Student: The target is a type II toxin-antitoxin system RelE/ParE family toxin from Bacillaceae.

Target sequence: MAKKLFKLPFTQHVVHTQEVDDELSTITSKDSQNDFAEIIKDLDDFGTDMDFHRSKKQIKSLREGWWEIRVKQGGVYWRILFRKISRKKHPAEYGLVYMFRKKQNQITQKEWNKANKIAKREGWL

Starting binder: RIERAREILAGAGVSVEEVQRLAERFGEELSGEELEELLAQLAEAFEEIERASTREERVAIAKDFLERYAPREIARLARVLHFRLYLYISRQS

Structure prediction before any mutation:
């Protein structure tokens, strides 16, 4: 069965999983869709350079090589957990692993378990 | 024709009001003629994606739209509209 990794056409260094592709397609808020387009482009252009991302607070370092994209619109809190995935830094450098709507102050163990399972499947741990 | 473009875009969840609001939010002003051309080209992209046989072809159509508008003064608007094309591709089975 063919490997299903996806890449937005406006990116050079970011790929995403089927799970992320499916979840992105469910977003109904146009403002959330716009925010995701902007922050994914910023990730592609600047990577995890926190000098760039500090003022918008849309990228955050987490634990054990995990990172998150944060989008908040109308009281809805979206997260995409991602990792740096290029061993040789070509052609994809970041992998968007798991997307979810955050319902609690902390990322739950269920969310971590799912993200780790997906990243292990892709060889990104 | 503009009325057909508006019908196609409405079916895809894109309205003229939304595009104007985005242009204003981004500070990317468009004349009436420029807006009509943008909407016509976006609608054509949606139709071409419907007709295409493979995901690779659909992604190329969306990329062509982006490249046409990315070097202009509406680069942020073009990227957001391109993302709408991409999400449309992702919803197709």
């Amino acid at each position: 069965m063919a490997k299903k990794l996806f890449k937005l056409p406006f990116t050079q260094h970011v790929v995403h999983t089927q799970e992320v592709d499916d979840e992105l397609s469910t977003i109904t808020s146009k403002d959330s869709q716009n925010d995701f387009a902007e922050i994914i482009k910023d990730l592609d252009d600047f990577g995890t350079d926190m000098d760039f991302h500090r003022s918008k607070k849309q990228i955050k370092s987490l634990r054990e090589g995990w990172w998150e994209i944060r989008v908040k619109q109308g009281g809805v809190y979206w997260r995409i957990l991602f990792r740096k995935i290029s061993r040789k830094k070509h052609p994809a450098e970041y992998g968007l692993v798991y997307m979810f709507r955050k319902k609690q102050n902390q990322i739950t163990q269920k969310e971590w378990n799912k993200a780790n399972k997906i990243a292990k499947r892709e060889g990104w741990l | 024709r503009i009325e057909r473009a508006r019908e196609i875009l409405a079916g895809a969840g894109v309205s003229v009001e939304e595009v104007q609001r985005l242009a204003e939010r981004f500070g990317e002003e468009l004349s009436g003629e420029e807006l009509e051309e943008l909407l016509a080209q976006l609608a054509e992209a949606f139709e071409e994606i419907e007709r295409a046989s493979t995901r690779e072809e659909r992604v190329a159509i969306a990329k062509d739209f982006l490249e046409r508008y990315a070097p202009r003064e509406i680069a942020r608007l073009a990227r957001v509209l391109h993302f709408r094309l991409y999400l449309y591709i992702s919803r197709q089975s």

Tutor: Every structure and every effect on binding here is a computed prediction, with nothing measured.

Student: Is the binder's L22->H variant predicted to be a stronger binder?

Tutor: No, it is predicted to be weaker. L22, in the binder's second helix, only grazes the target's N34. With histidine there, the complex has no reliable placement, so the new contacts are unknown. A polar ring may be a poor substitute for leucine's hydrophobic bulk.

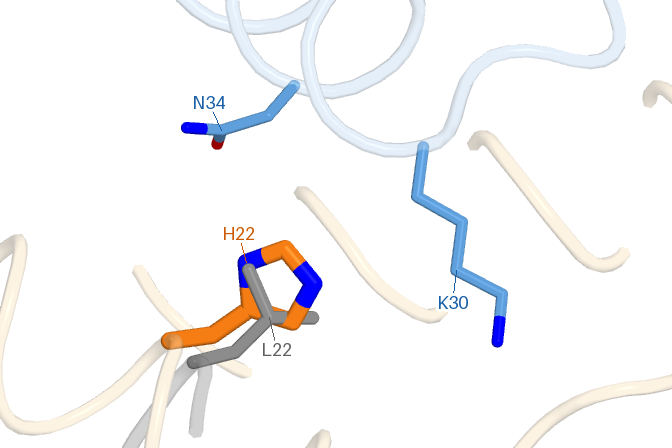
L22->H near the target's K30 and N34, with the old side chain gray, the new one orange and target residues blue. Dashes in these pictures mark polar contacts in a single prediction; the discussion ignores those that don't recur across predictions.

Student: Does V80->Y push the predicted affinity up or down?

Tutor: Down. V80, in the binder's fifth helix, rests against N34 on a target helix. The tyrosine variant's binding mode is uncertain, but a large ring may not fit where a compact valine sits.

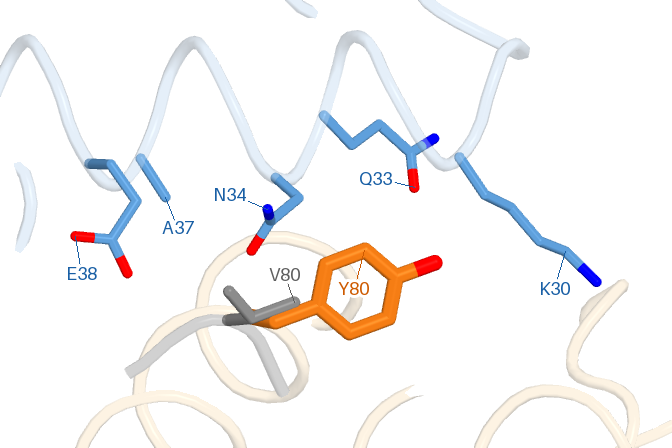
V80->Y with the target's Q33, N34, A37 and E38.

Student: Should I expect F83->T to boost binding?

Tutor: No, expect a steep decline. F83, also in the fifth helix, nestles among the target's L8, F10, Q33, F36 and A37, a mostly hydrophobic pocket. Threonine gives no dependable pose and is probably too small to fill that space.

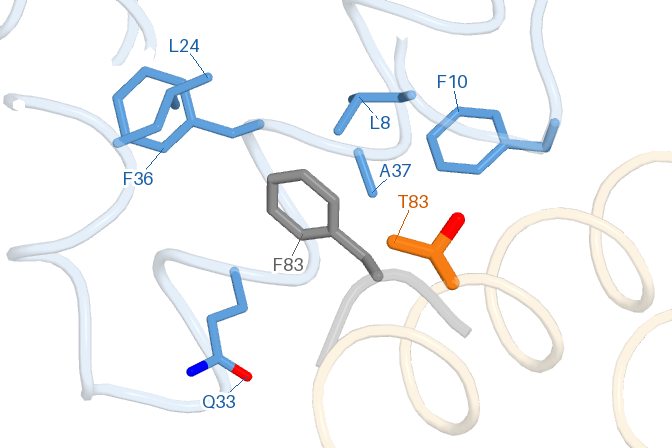
F83->T among the target's L8, F10, Q33, F36 and A37.

Student: Is L22->F a gain-of-affinity mutation in the predictions?

Tutor: No, it reduces predicted affinity and leaves the docking uncertain. Phenylalanine is hydrophobic, so polarity alone cannot account for both losses here. Leucine's faint contact with the target's N34 explains little; perhaps rings disturb the binder's own packing.

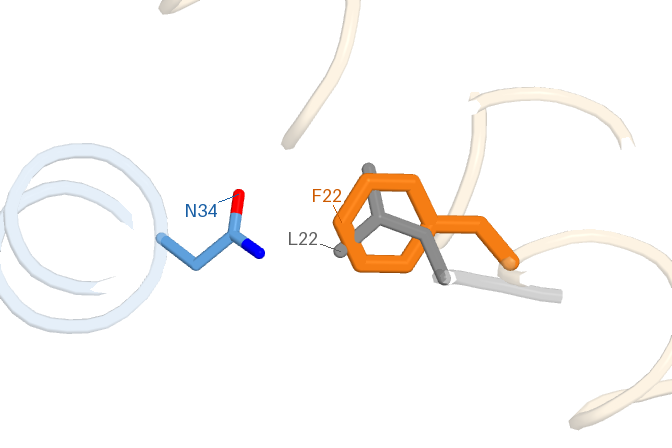
L22->F beside the target's N34.

Student: Is L66->I likely to hurt the interaction with the target?

Tutor: Yes, it likely hurts. L66, in the binder's fourth helix, leans on F10 in a target loop, and the isoleucine variant cannot be placed with confidence. Isoleucine is the same size but branches nearer the backbone, which may suit the helix or the reach to F10 less well.

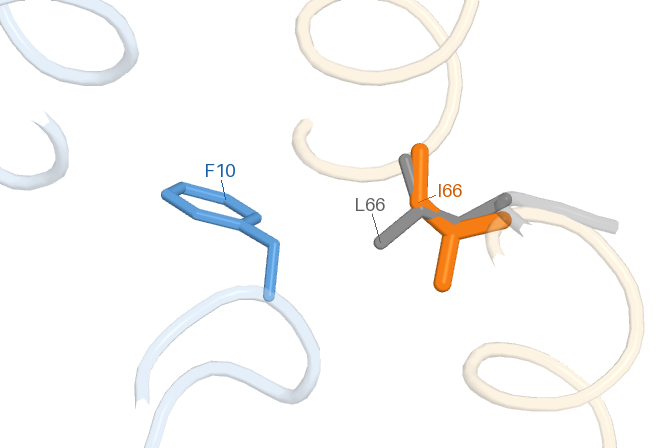
L66->I beside the target's F10.

Student: Does R91->Y make a stronger binder?

Tutor: No, a weaker one is predicted. R91, near the end of the fifth helix, lies against the target's S25 and hydrogen bonds to its backbone. No trustworthy pose emerges with tyrosine, whose rigid ring may be unable to copy arginine's flexible reach.

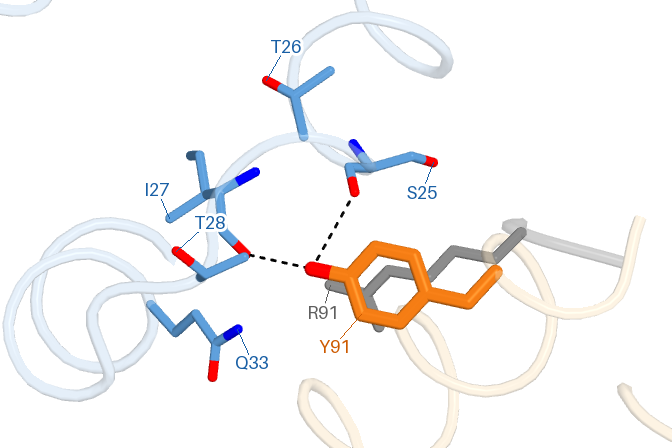
R91->Y with the target's S25, I27 and Q33.

Student: And does R91->E move affinity up or down?

Tutor: Down, by the prediction, again without a settled pose. Arginine can donate hydrogen bonds to a backbone carbonyl, and charged glutamate cannot. Both replacements are consistent with the target's S25 region preferring a long donor.

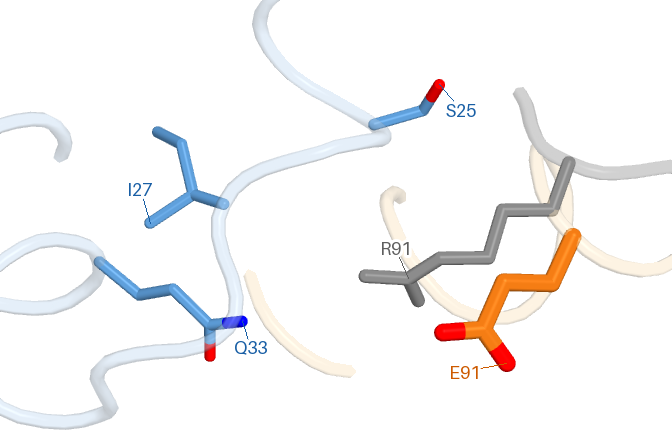
R91->E with the target's S25, I27 and Q33.

Student: Should I expect a boost from Y86->F?

Tutor: No, expect a decline. Y86, in the fifth helix, touches the target's L8, P9 and H16, and hydrogen bonds to H16 and D21. The variant's placement is unclear, but the mutation removes only the hydroxyl, which suggests those hydrogen bonds matter.

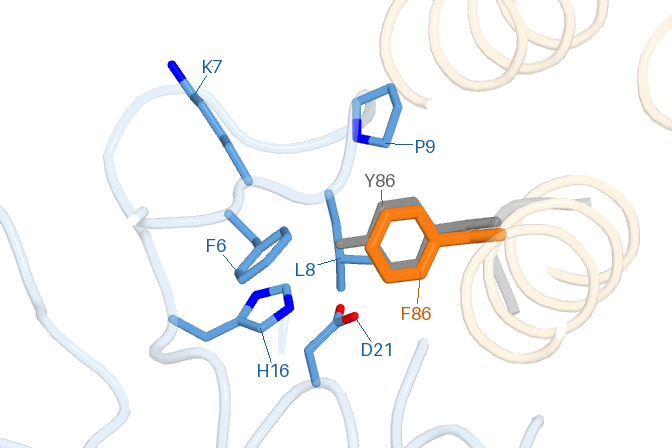
Y86->F with the target's L8, P9, H16 and D21.

Student: Does F83->N gain any affinity?

Tutor: No, predicted affinity falls sharply, and no convincing pose remains. Like threonine, asparagine is small and polar. Both results suggest that the pocket around the target's L8, F10 and F36 needs a large hydrophobic occupant.

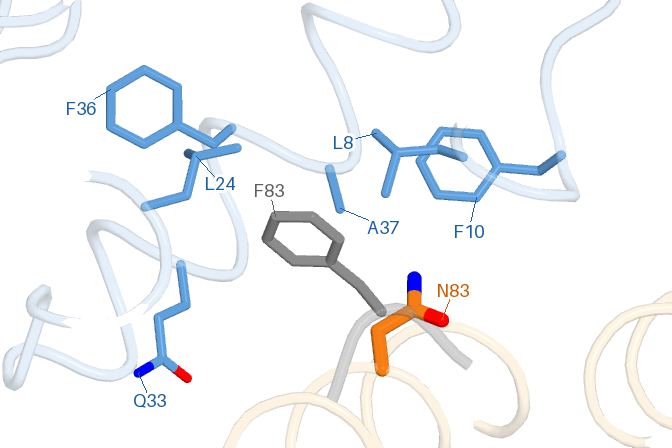
F83->N laid onto the earlier design's pose, among the target's L8, F10, F36 and A37.

Student: Is E18->K likely to harm the interaction?

Tutor: Yes, harm is predicted. E18, in the second helix, lies against the target's K30. The variant's pose is unresolved, but swapping a negative charge for a positive one beside that lysine plausibly brings repulsion.

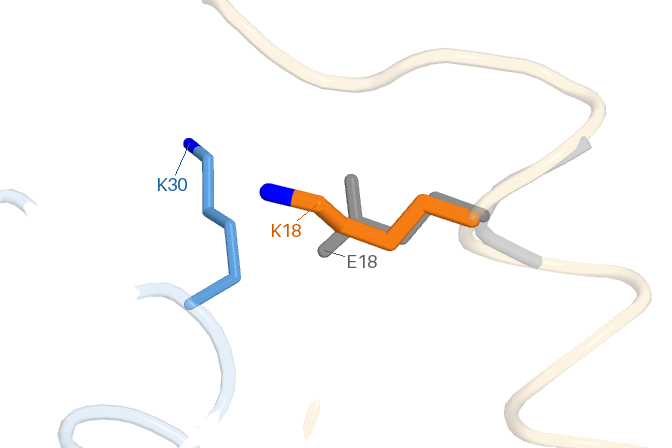
E18->K laid onto the earlier design's pose, beside the target's K30.

Student: Is the S90->Y candidate a stronger binder?

Tutor: No, it is computed to be weaker. S90, in the fifth helix, hydrogen bonds to the target's D21. Tyrosine yields no reliable arrangement. It keeps a hydroxyl but holds it much farther out, probably too far for the same bond.

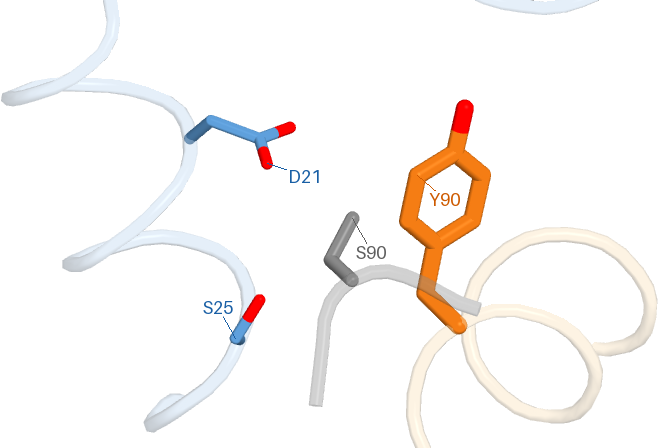
S90->Y with the target's D21 and S25.

Student: Which way does V80->L push affinity?

Tutor: The prediction is down, with the pose in doubt. Leucine is only a little larger than valine, yet it loses ground as tyrosine does. I infer that room against the target's N34 is limited.

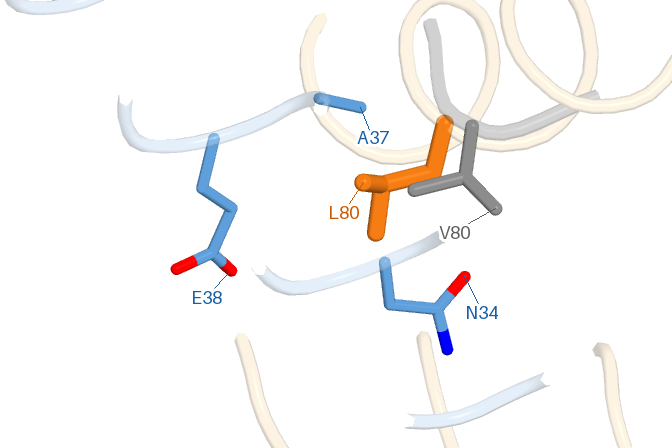
V80->L with the target's N34, A37 and E38.

Student: Should I expect H82->T to boost binding?

Tutor: Yes, a large boost is predicted, and this candidate becomes the running best. H82, in the fifth helix, contacts the target's P9 and F10, while threonine keeps only P9. Losing a contact doesn't explain the gain. Possibly the smaller side chain lets the helix settle more comfortably against that loop.

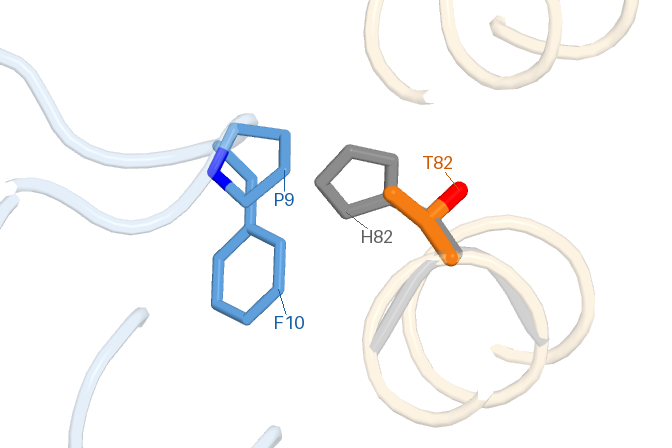
H82->T beside the target's P9 and F10.

Student: With T82 carried forward, is L87->F a gain-of-affinity mutation?

Tutor: No, it greatly reduces predicted affinity. L87, in the fifth helix, meets the target's L24 and Q33. Phenylalanine keeps L24, leaves Q33 and reaches L8, D21 and S25, while the binder's R84 gains packing with Q33. But the binder's Y86 loses its hydrogen bond to H16, and R91 loses both its packing with S25 and a hydrogen bond it makes to the I27 backbone in the running best. The ring seems to win contacts by displacing useful neighbors.

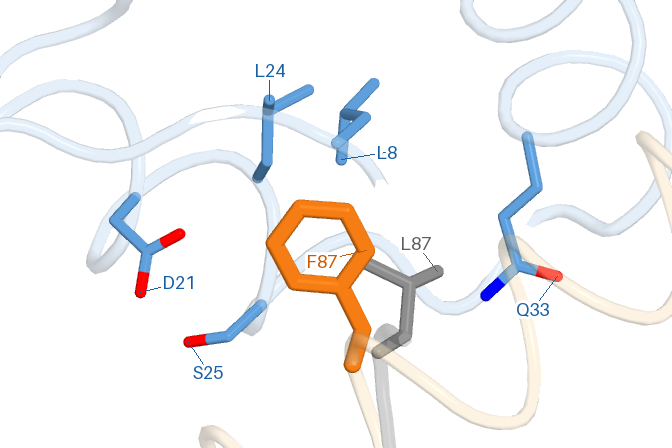
L87->F among the target's L8, D21, L24, S25 and Q33.

Student: Is R84->L likely to hurt the interaction?

Tutor: No, it probably stays about the same, and the running best keeps R84. This fifth-helix arginine hydrogen bonds to the target's Q33 and N34, but lies against K30, a like charge. Leucine gives up the bonds and the repulsion, and touches K30 and Q33. Elsewhere, the binder's R21 gains a salt bridge to the target's D31 and the binder's F26 meets N34, while its R79 loses a salt bridge to E38. The gains and losses may cancel.

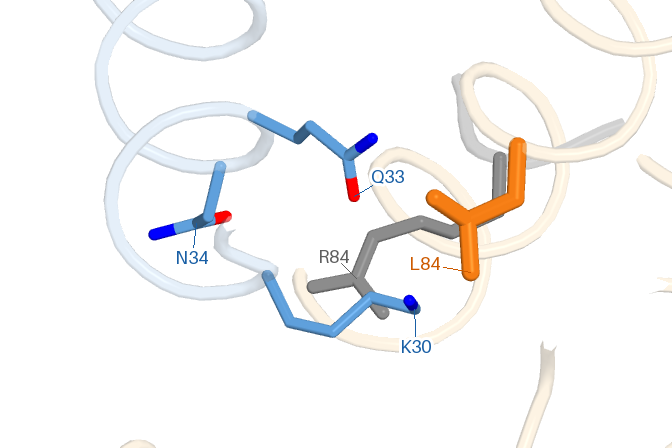
R84->L with the target's K30, Q33 and N34.

Student: Is the L66->Y variant a stronger binder than the running best?

Tutor: Yes, it is predicted to be stronger, and it becomes the running best with T82 retained. Tyrosine keeps leucine's contact with the target's F10. The binder's T82 now reaches F10 as well and its R79 meets A37, although its K63 leaves P9. An aromatic ring may cover F10 better than leucine or isoleucine can, though isoleucine's result comes from a design that still has H82.

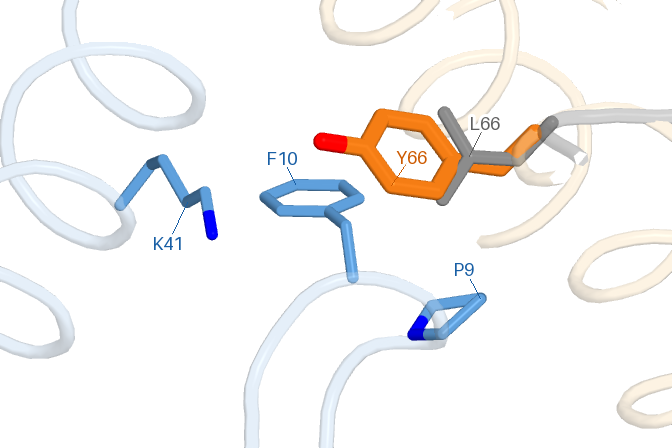
L66->Y with the target's P9, F10 and K41.

Student: Does L77->I push affinity up or down?

Tutor: Neither direction, the prediction suggests, so L77 stays. Neither side chain at this fifth-helix position makes lasting contact with the target. The binder's R79 loses its contact with the target's A37, apparently at little cost.

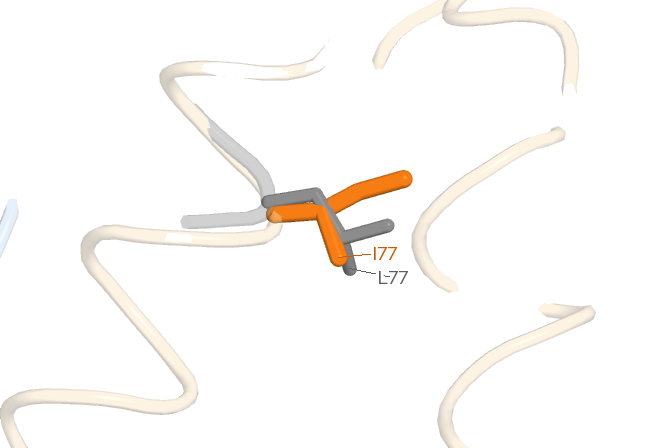
L77->I, with no target residue close enough to be drawn.

Student: Which design comes out best overall?

Tutor: The one carrying H82->T/L66->Y. It is predicted to bind far better than the start, and its modelled interface is confident.

Final binder: RIERAREILAGAGVSVEEVQRLAERFGEELSGEELEELLAQLAEAFEEIERASTREERVAIAKDFYERYAPREIARLARVLTFRLYLYISRQS

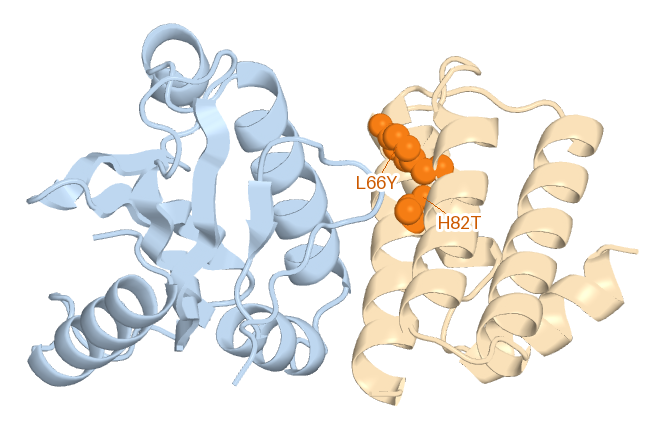
The whole final complex, with the target pale blue, the binder pale orange and the side chains changed by H82->T/L66->Y as orange spheres.

Student: So what does this target want from a binder?

Tutor: The predictions favor a helix with a large hydrophobic side chain, F83, in the pocket formed by the target's L8, F10, Q33, F36 and A37. Against the target's P9 and F10, they favor a small threonine at binder position 82 and an aromatic tyrosine at 66.

Around that core, they favor well-placed hydrogen bonds: the binder's Y86 to the target's H16 and D21, S90 to D21, and R91 to the backbone of S25 and I27. Salt bridges join the binder's R55 to the target's D21, R25 to D31, and R76 and R79 to E38, though no candidate mutates those arginines. Binder position 84 tolerates leucine, and 77 tolerates isoleucine.

The predictions disfavor small polar residues at binder position 83, removing the hydroxyl at 86, tyrosine or glutamate at 91, isoleucine at 66, rings at 22, and lysine at 18, near the target's K30. They also favor keeping V80, L87 and S90, where every larger replacement tried is predicted to weaken binding.